User: How does a small binder grip a site where greasy side chains sit among charged ones and exposed loop backbone? My target is mouse epididymal-specific lipocalin-10.

Target sequence: QEFFPKEAQTLNWSKFSGFWYIIAIATDTQGFLPARDKRKLGASVVKVHKTGQLRVVIAFSRPRGCQSREVTLKKDRKRPVFRNTLKGVKGFHVLSTDYTYGLVYLRLGRGGSNYKSLLLFNRQNISSFLSLREFLDTCHILQLTKQATILPKDDSCAHTILP

Starting minibinder, 86 residues: GLKKELKDAIRVFKELIEQMKDPEQKDSVKGVFESLRGELIEAARKYAKEKGSKKAEEILKKVEKMKFKNTVEYQEEFVELVEEIL

Predicted starting complex, target first:
Amino acid sequence: QEFFPKEAQTLNWSKFSGFWYIIAIATDTQGFLPARDKRKLGASVVKVHKTGQLRVVIAFSRPRGCQSREVTLKKDRKRPVFRNTLKGVKGFHVLSTDYTYGLVYLRLGRGGSNYKSLLLFNRQNISSFLSLREFLDTCHILQLTKQATILPKDDSCAHTILP
Amino acid sequence: GLKKELKDAIRVFKELIEQMKDPEQKDSVKGVFESLRGELIEAARKYAKEKGSKKAEEILKKVEKMKFKNTVEYQEEFVELVEEIL
């Protein structure tokens, strides 16, 4: 409930699947975001397969332009977390969702590297006080408050991965 | 309740104003204020109705008459006026 990363116990992955805008990000990955005039909405497409694996596409405007990456995540045998350590995803956690917004926590890095990203997913390109409050409060808990960034409404990068 | 919802909305709005003052985040935050203005007014309206105060209703009318500008000065005046409803 309030414990990270145990949110997924009641998650309906079929309802969570589909297209999401990413309207805010907090990350300690240096150099991830471009200069402020080049920032745009992110996006993700989440699909759950019959085997219980997740296929996740994430698109962001990066310093070199709009880029997308796809990764297949496997559910951990003992814990409610998805990961692909060969691709540097130590954990993919859905911390909170009502299936119209989602708060997604990524633990990233290879070997000894550790990076954190908190993503605010929304089905629509809109903001609400509820979802922003949860995003900002979670940034505080994760010690990412200074990195919290609301993304502008330019959806041109996000729309490159529309299904 | 409604008072807590308004307080939380005001808090978030103020945090976004601080981001608007940051040159690194200014342009990205501007798009948020137009959409959240209506949500803040609605939260204020619900609380003012529950409170039943003549003063709160008068303040709400002033808030509703403010024409939107996407500047720090406007956002500060707007949220300060909304906060007077509490």

Advisor: It has to cover the nonpolar patches while finding partners for the polar groups it shields from water. Every structure and outcome here is computed, with no experimental measurement behind it. Each candidate makes replacements in the binder and is compared with the parent sequence, the best design so far.

User: Does D8L/Q25R leave the target bound more firmly than the starting design does?

Advisor: No, less firmly, by prediction. In binder helix 1, Leu8 still touches target Arg133 but loses the aspartate's salt bridge. In the binder's loop, Arg25 keeps a hydrogen bond to target Ala148's backbone but brings positive charge near target Arg36. Either change could be responsible.

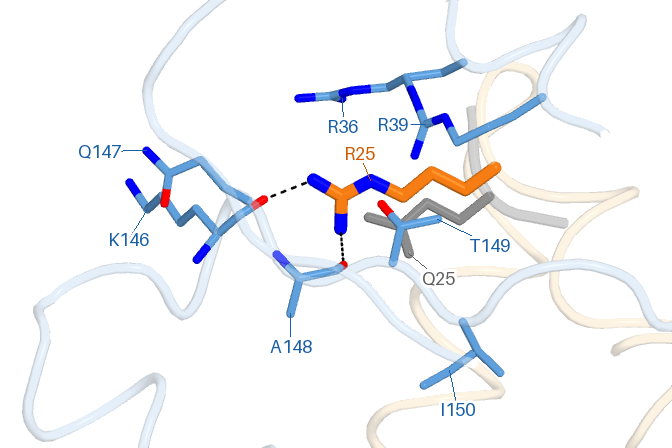
Q25R near target Arg36 and Ala148, with the old side chain gray, the new one orange and target residues blue. Here and below, any dashes link polar atoms that lie close in one sampled model; the description keeps to bonds found in a majority of the models.

User: Following V12L/Q25W, how does the binder compare with the parent sequence?

Advisor: It is predicted to bind far worse. Binder Val12 rests against target Phe129 and Arg133, while binder Gln25 bonds to the target backbone. Larger side chains may not fit, but there is no reliable model of this complex to check.

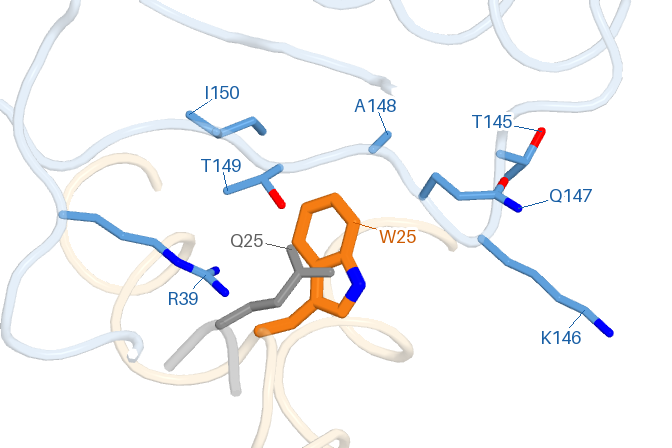
Q25W near target Ala148, Thr149 and Ile150.

User: If we make E15D, do we lose affinity?

Advisor: Yes, predicted affinity falls. Glu15, in binder helix 1, lies against target Leu136. Aspartate is one carbon shorter and may not reach, though this candidate's placement is uncertain.

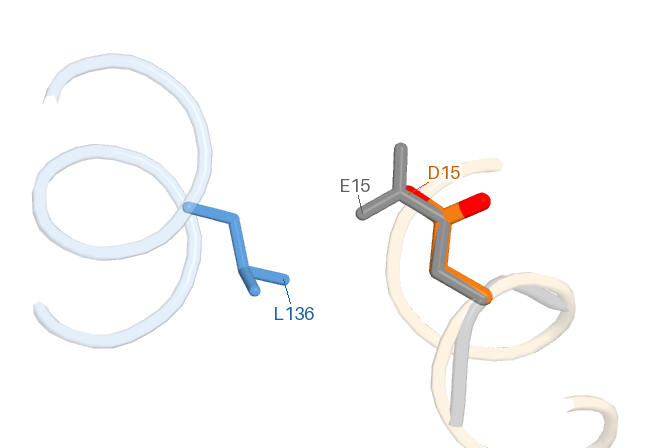
E15D beside target Leu136, with the variant laid onto the parent's pose.

User: Would the E24W/E39T variant lose grip on the target?

Advisor: No, its modelled grip stays about the same. In the binder's loop, Trp24 lies against target Arg36 and Asp37, where glutamate made little contact. In binder helix 2, Thr39 still touches target Phe129 but loses the hydrogen bond to its backbone. Gain and loss may cancel, and neither replacement is kept.

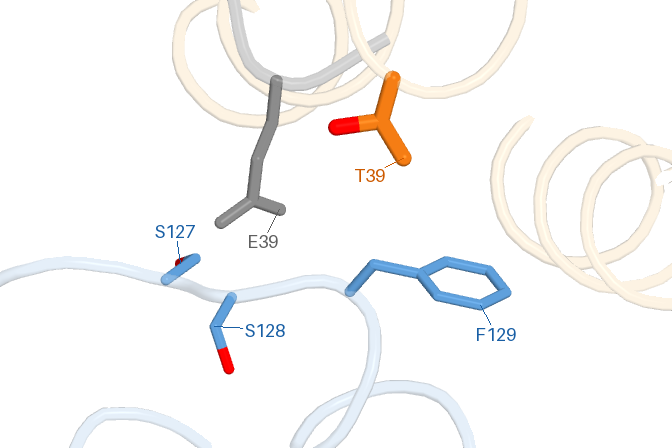
E39T beside target Ser127, Ser128 and Phe129.

User: Does Q25F/G31Q give better affinity than the parent sequence has?

Advisor: No, far poorer predicted affinity. Phenylalanine's side chain cannot make binder Gln25's hydrogen bond, and glutamine adds bulk where binder Gly31 only grazes target Lys153. Without a dependable structure, the cause stays open.

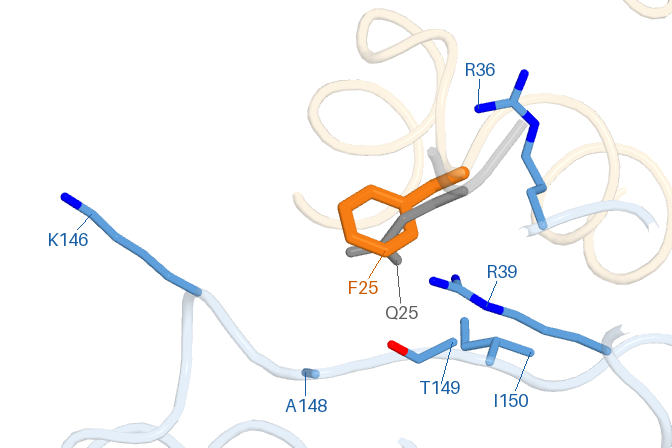
Q25F near target Arg36, Ala148 and Ile150.

User: Is L36N a gain or a loss for binding, in your view?

Advisor: Seemingly a loss, as computed. Leu36, in binder helix 2, covers target Ser128 and Phe129. A polar amide probably suits that aromatic ring less well, although the new arrangement is unresolved.

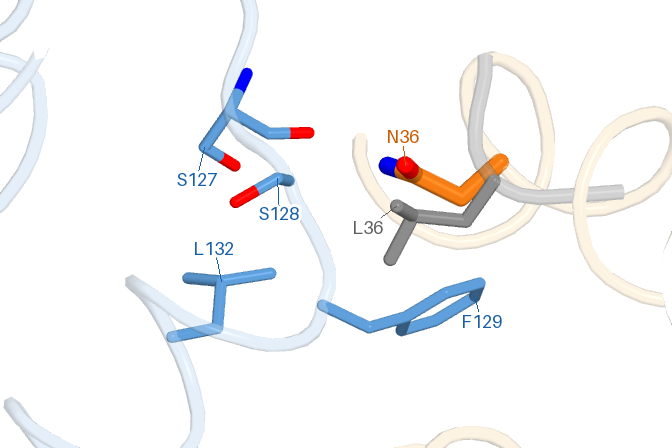
L36N beside target Ser128, Phe129 and Leu132.

User: I'm curious whether S35D leaves the target bound more firmly.

Advisor: Yes, far more firmly in the prediction. Ser35, in binder helix 2, hardly reaches target Lys153. Aspartate forms a salt bridge with it, settles against target Ile126 and Ser127, and hydrogen-bonds to the latter's backbone. Binder Val32 also gains contact with that serine. A carboxylate seems well suited to linking these target loops. This becomes the parent sequence.

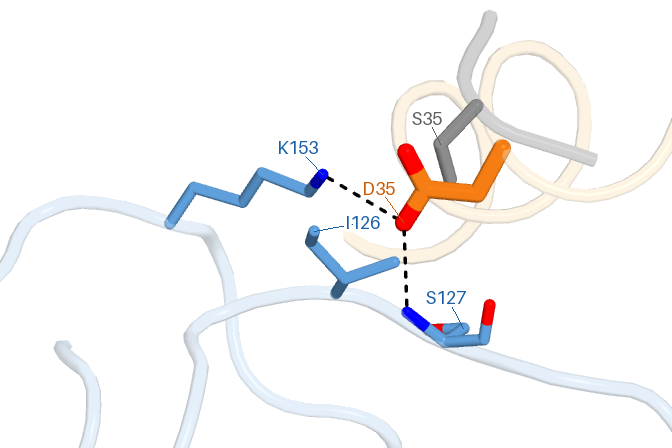
S35D with target Ile126, Ser127 and Lys153.

User: After E15D/E24I, how does binding compare with the new parent sequence?

Advisor: It is predicted to be far worse. In the parent, binder Glu15 touches target Leu136 and hydrogen-bonds to target His140, while binder Glu24 forms a salt bridge with target Arg39. The shorter aspartate holds no lasting contact, and isoleucine cannot pair with a charge. Both losses may contribute.

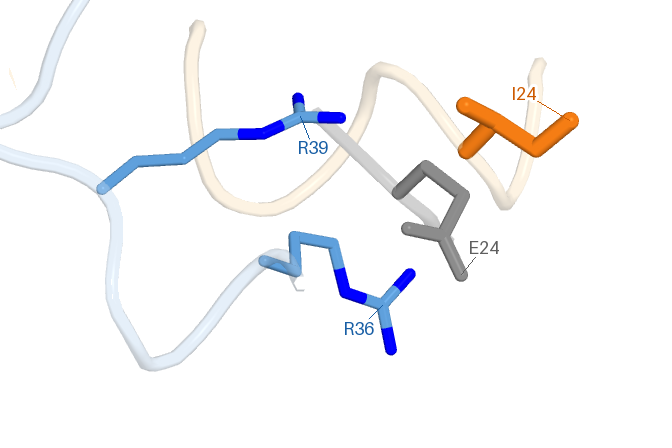
E24I near target Arg36 and Arg39.

User: Does Q25D cost us affinity?

Advisor: Yes, computed affinity drops. Binder Asp25 gains a salt bridge with target Arg36 but gives up glutamine's contacts with target Ala148 and Thr149. Binder Pro23 also loses its backbone hydrogen bond to that arginine. The new charge pair apparently does not repay those losses.

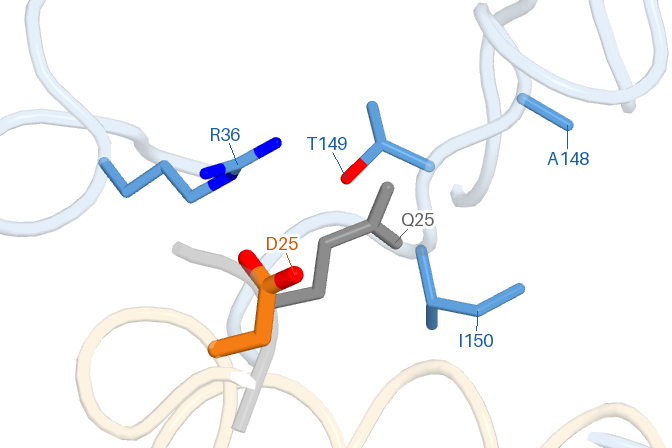
Q25D with target Arg36, Ala148 and Thr149.

User: If R11T were made, would the binder's grip loosen?

Advisor: Yes, it is expected to loosen greatly. Arg11, in binder helix 1, forms a salt bridge with target Asp137, whereas short, neutral threonine finds no steady partner. Binder Glu15 also slips off target Leu136, suggesting that the bridge helps seat this helix.

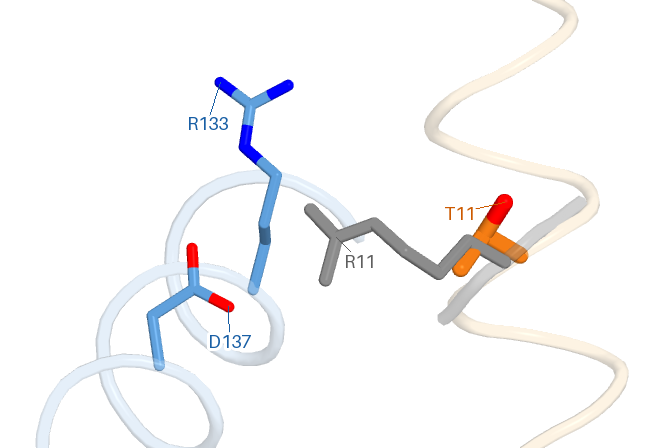
R11T near target Arg133 and Asp137.

User: Does E24S/D35S improve on the parent sequence's affinity?

Advisor: No, modelled affinity is far poorer. The serines forfeit the salt bridges to target Arg39 and Lys153, and binder Pro23 and Gln25 lose hydrogen bonds too. This fits the earlier benefit of binder Asp35, though the two effects are not separated here.

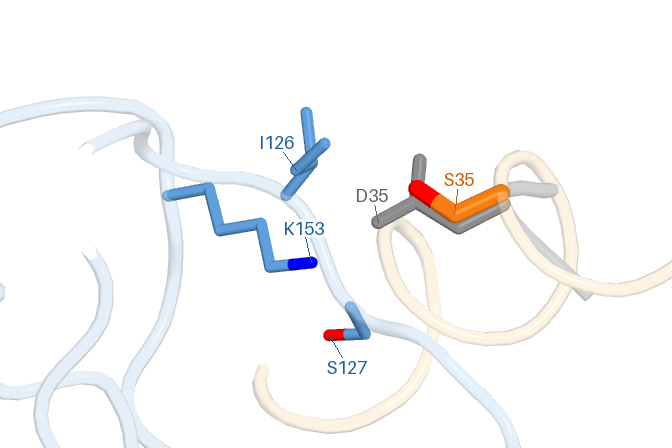
D35S with target Ile126, Ser127 and Lys153.

User: Would you call D35N a gain or a loss?

Advisor: A large predicted loss. Binder Asn35 keeps the hydrogen bond to target Ser127's backbone, but loses the salt bridge to target Lys153 and the close fit against the loop. Since asparagine and aspartate are similar in size, the charge probably matters most.

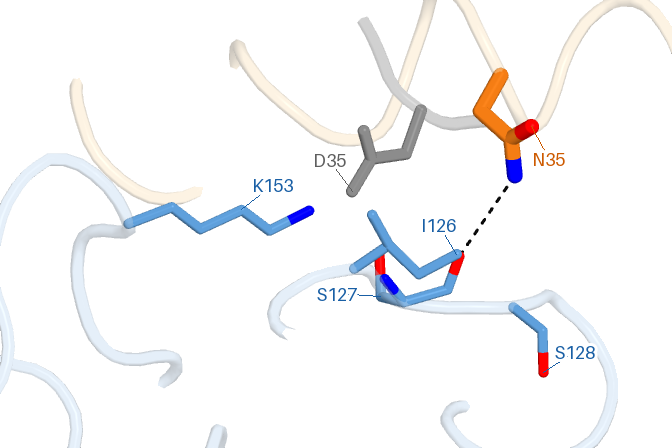
D35N with target Ile126, Ser127 and Lys153.

User: Does L36N/E39A hold the target more firmly than the parent sequence does?

Advisor: No, far less firmly, as modelled. Binder Asn36 makes new hydrogen bonds to target Ser127 and Phe129 but loses leucine's contact with target Leu132. Binder Ala39 loses glutamate's hold on target Phe129. The added bonds apparently cannot make up the difference.

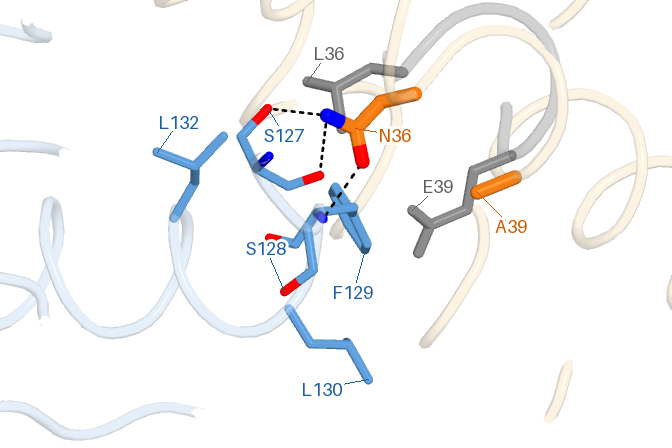
L36N/E39A around target Ser127, Phe129 and Leu132.

User: With D8E/E39I, how does the binder compare?

Advisor: It is expected to bind far worse. Isoleucine cannot reproduce binder Glu39's hydrogen bond to target Phe129's backbone, and lengthening binder Asp8 may disturb its salt bridge with target Arg133. The complex is too uncertain to confirm either idea.

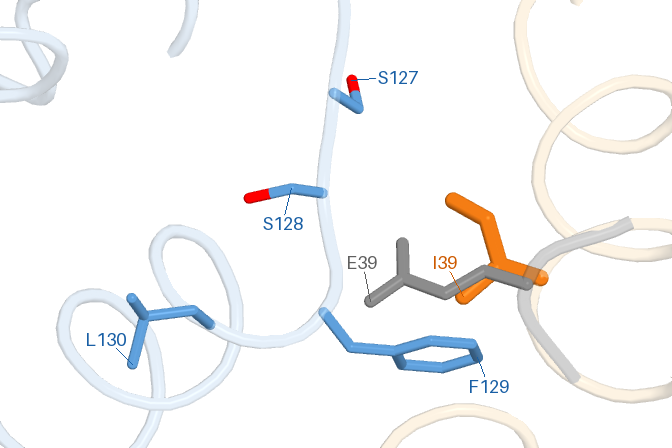
E39I near target Ser128 and Phe129, with the variant laid onto the parent's pose.

User: If we make D8E/Q19I, does affinity fall?

Advisor: No, predicted affinity rises greatly. The contacts do not readily explain it: binder Glu8 loses the salt bridge to target Arg133, and Ile19, also in binder helix 1, only brushes target Leu136, Ala148 and Ile150. Elsewhere, binder Glu24 gains a hydrogen bond to target Arg36's backbone, while binder Ser28 loses its bond to target Ile150. Neither replacement can be credited alone, and both enter the parent sequence.

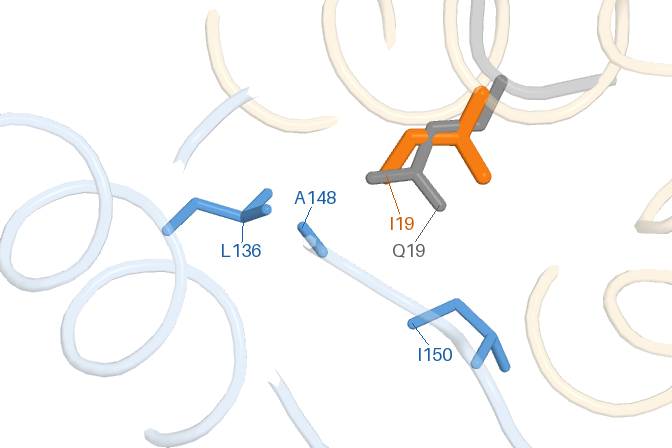
Q19I near target Leu136, Ala148 and Ile150.

User: Would an A9L variant lose grip?

Advisor: No, its computed grip is about the same. At this spot in binder helix 1, both alanine and leucine touch target Phe129. The extra bulk finds no new partner, and the parent keeps alanine.

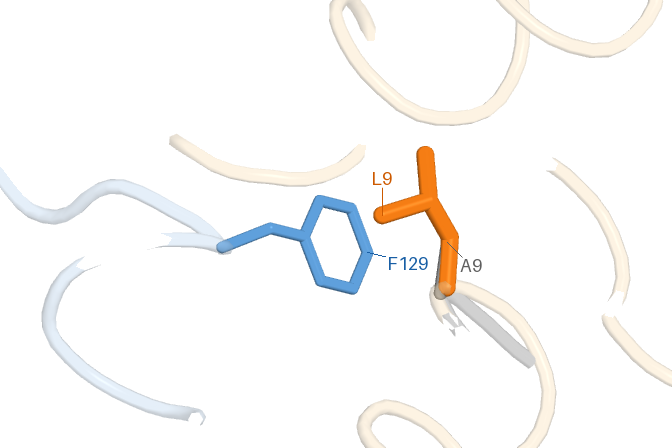
A9L beside target Phe129.

User: Does S28H/L40A give better affinity than the parent sequence has?

Advisor: No, predicted affinity is poorer. In binder helix 2, His28 adds contacts with target Arg36 and Arg39, bonding to the former's backbone as binder Glu24 loses that bond. Binder Ala40 still touches target Phe129 but presumably covers less of it than leucine. Either change could explain the drop.

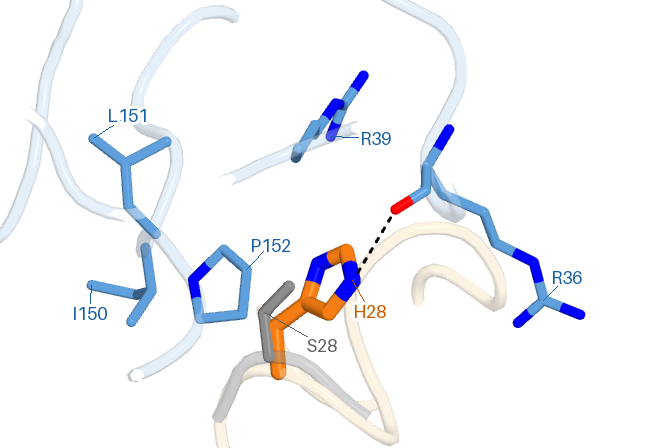
S28H with target Arg36, Arg39 and Pro152.

User: Which design ranks best overall?

Advisor: The one carrying D8E/Q19I/S35D, which has a confidently modelled interface and is predicted to bind far better than the start.

Its sequence: GLKKELKEAIRVFKELIEIMKDPEQKDSVKGVFEDLRGELIEAARKYAKEKGSKKAEEILKKVEKMKFKNTVEYQEEFVELVEEIL

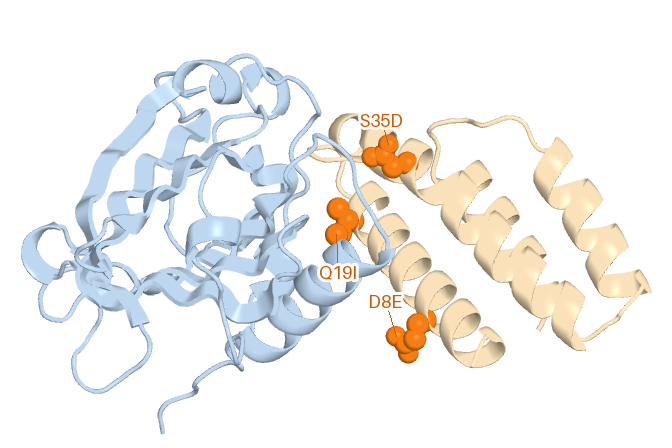
The final complex, with the target pale blue, the binder pale orange and side chains that differ from the start as orange spheres.

User: What does this target want from a binder?

Advisor: The predictions favor nonpolar cover around target Phe129, supplied by binder Ala9, Val12, Phe13, Leu36 and Leu40. Around that core, they favor a carboxylate at binder position 35 for target Lys153, arginine at binder position 11 for target Asp137, and glutamate's reach at binder position 15 for target Leu136 and His140. Binder Glu24, Gln25 and Glu39 add hydrogen bonds to the target backbone, while binder Glu8 and Ile19 are supported only as a pair.

On the binder, the predictions argue against neutralizing Asp35, shortening Arg11 or Glu15, making Leu36 polar, or trading away Gln25. A new salt bridge or hydrogen bond is worth weighing against the contacts it displaces.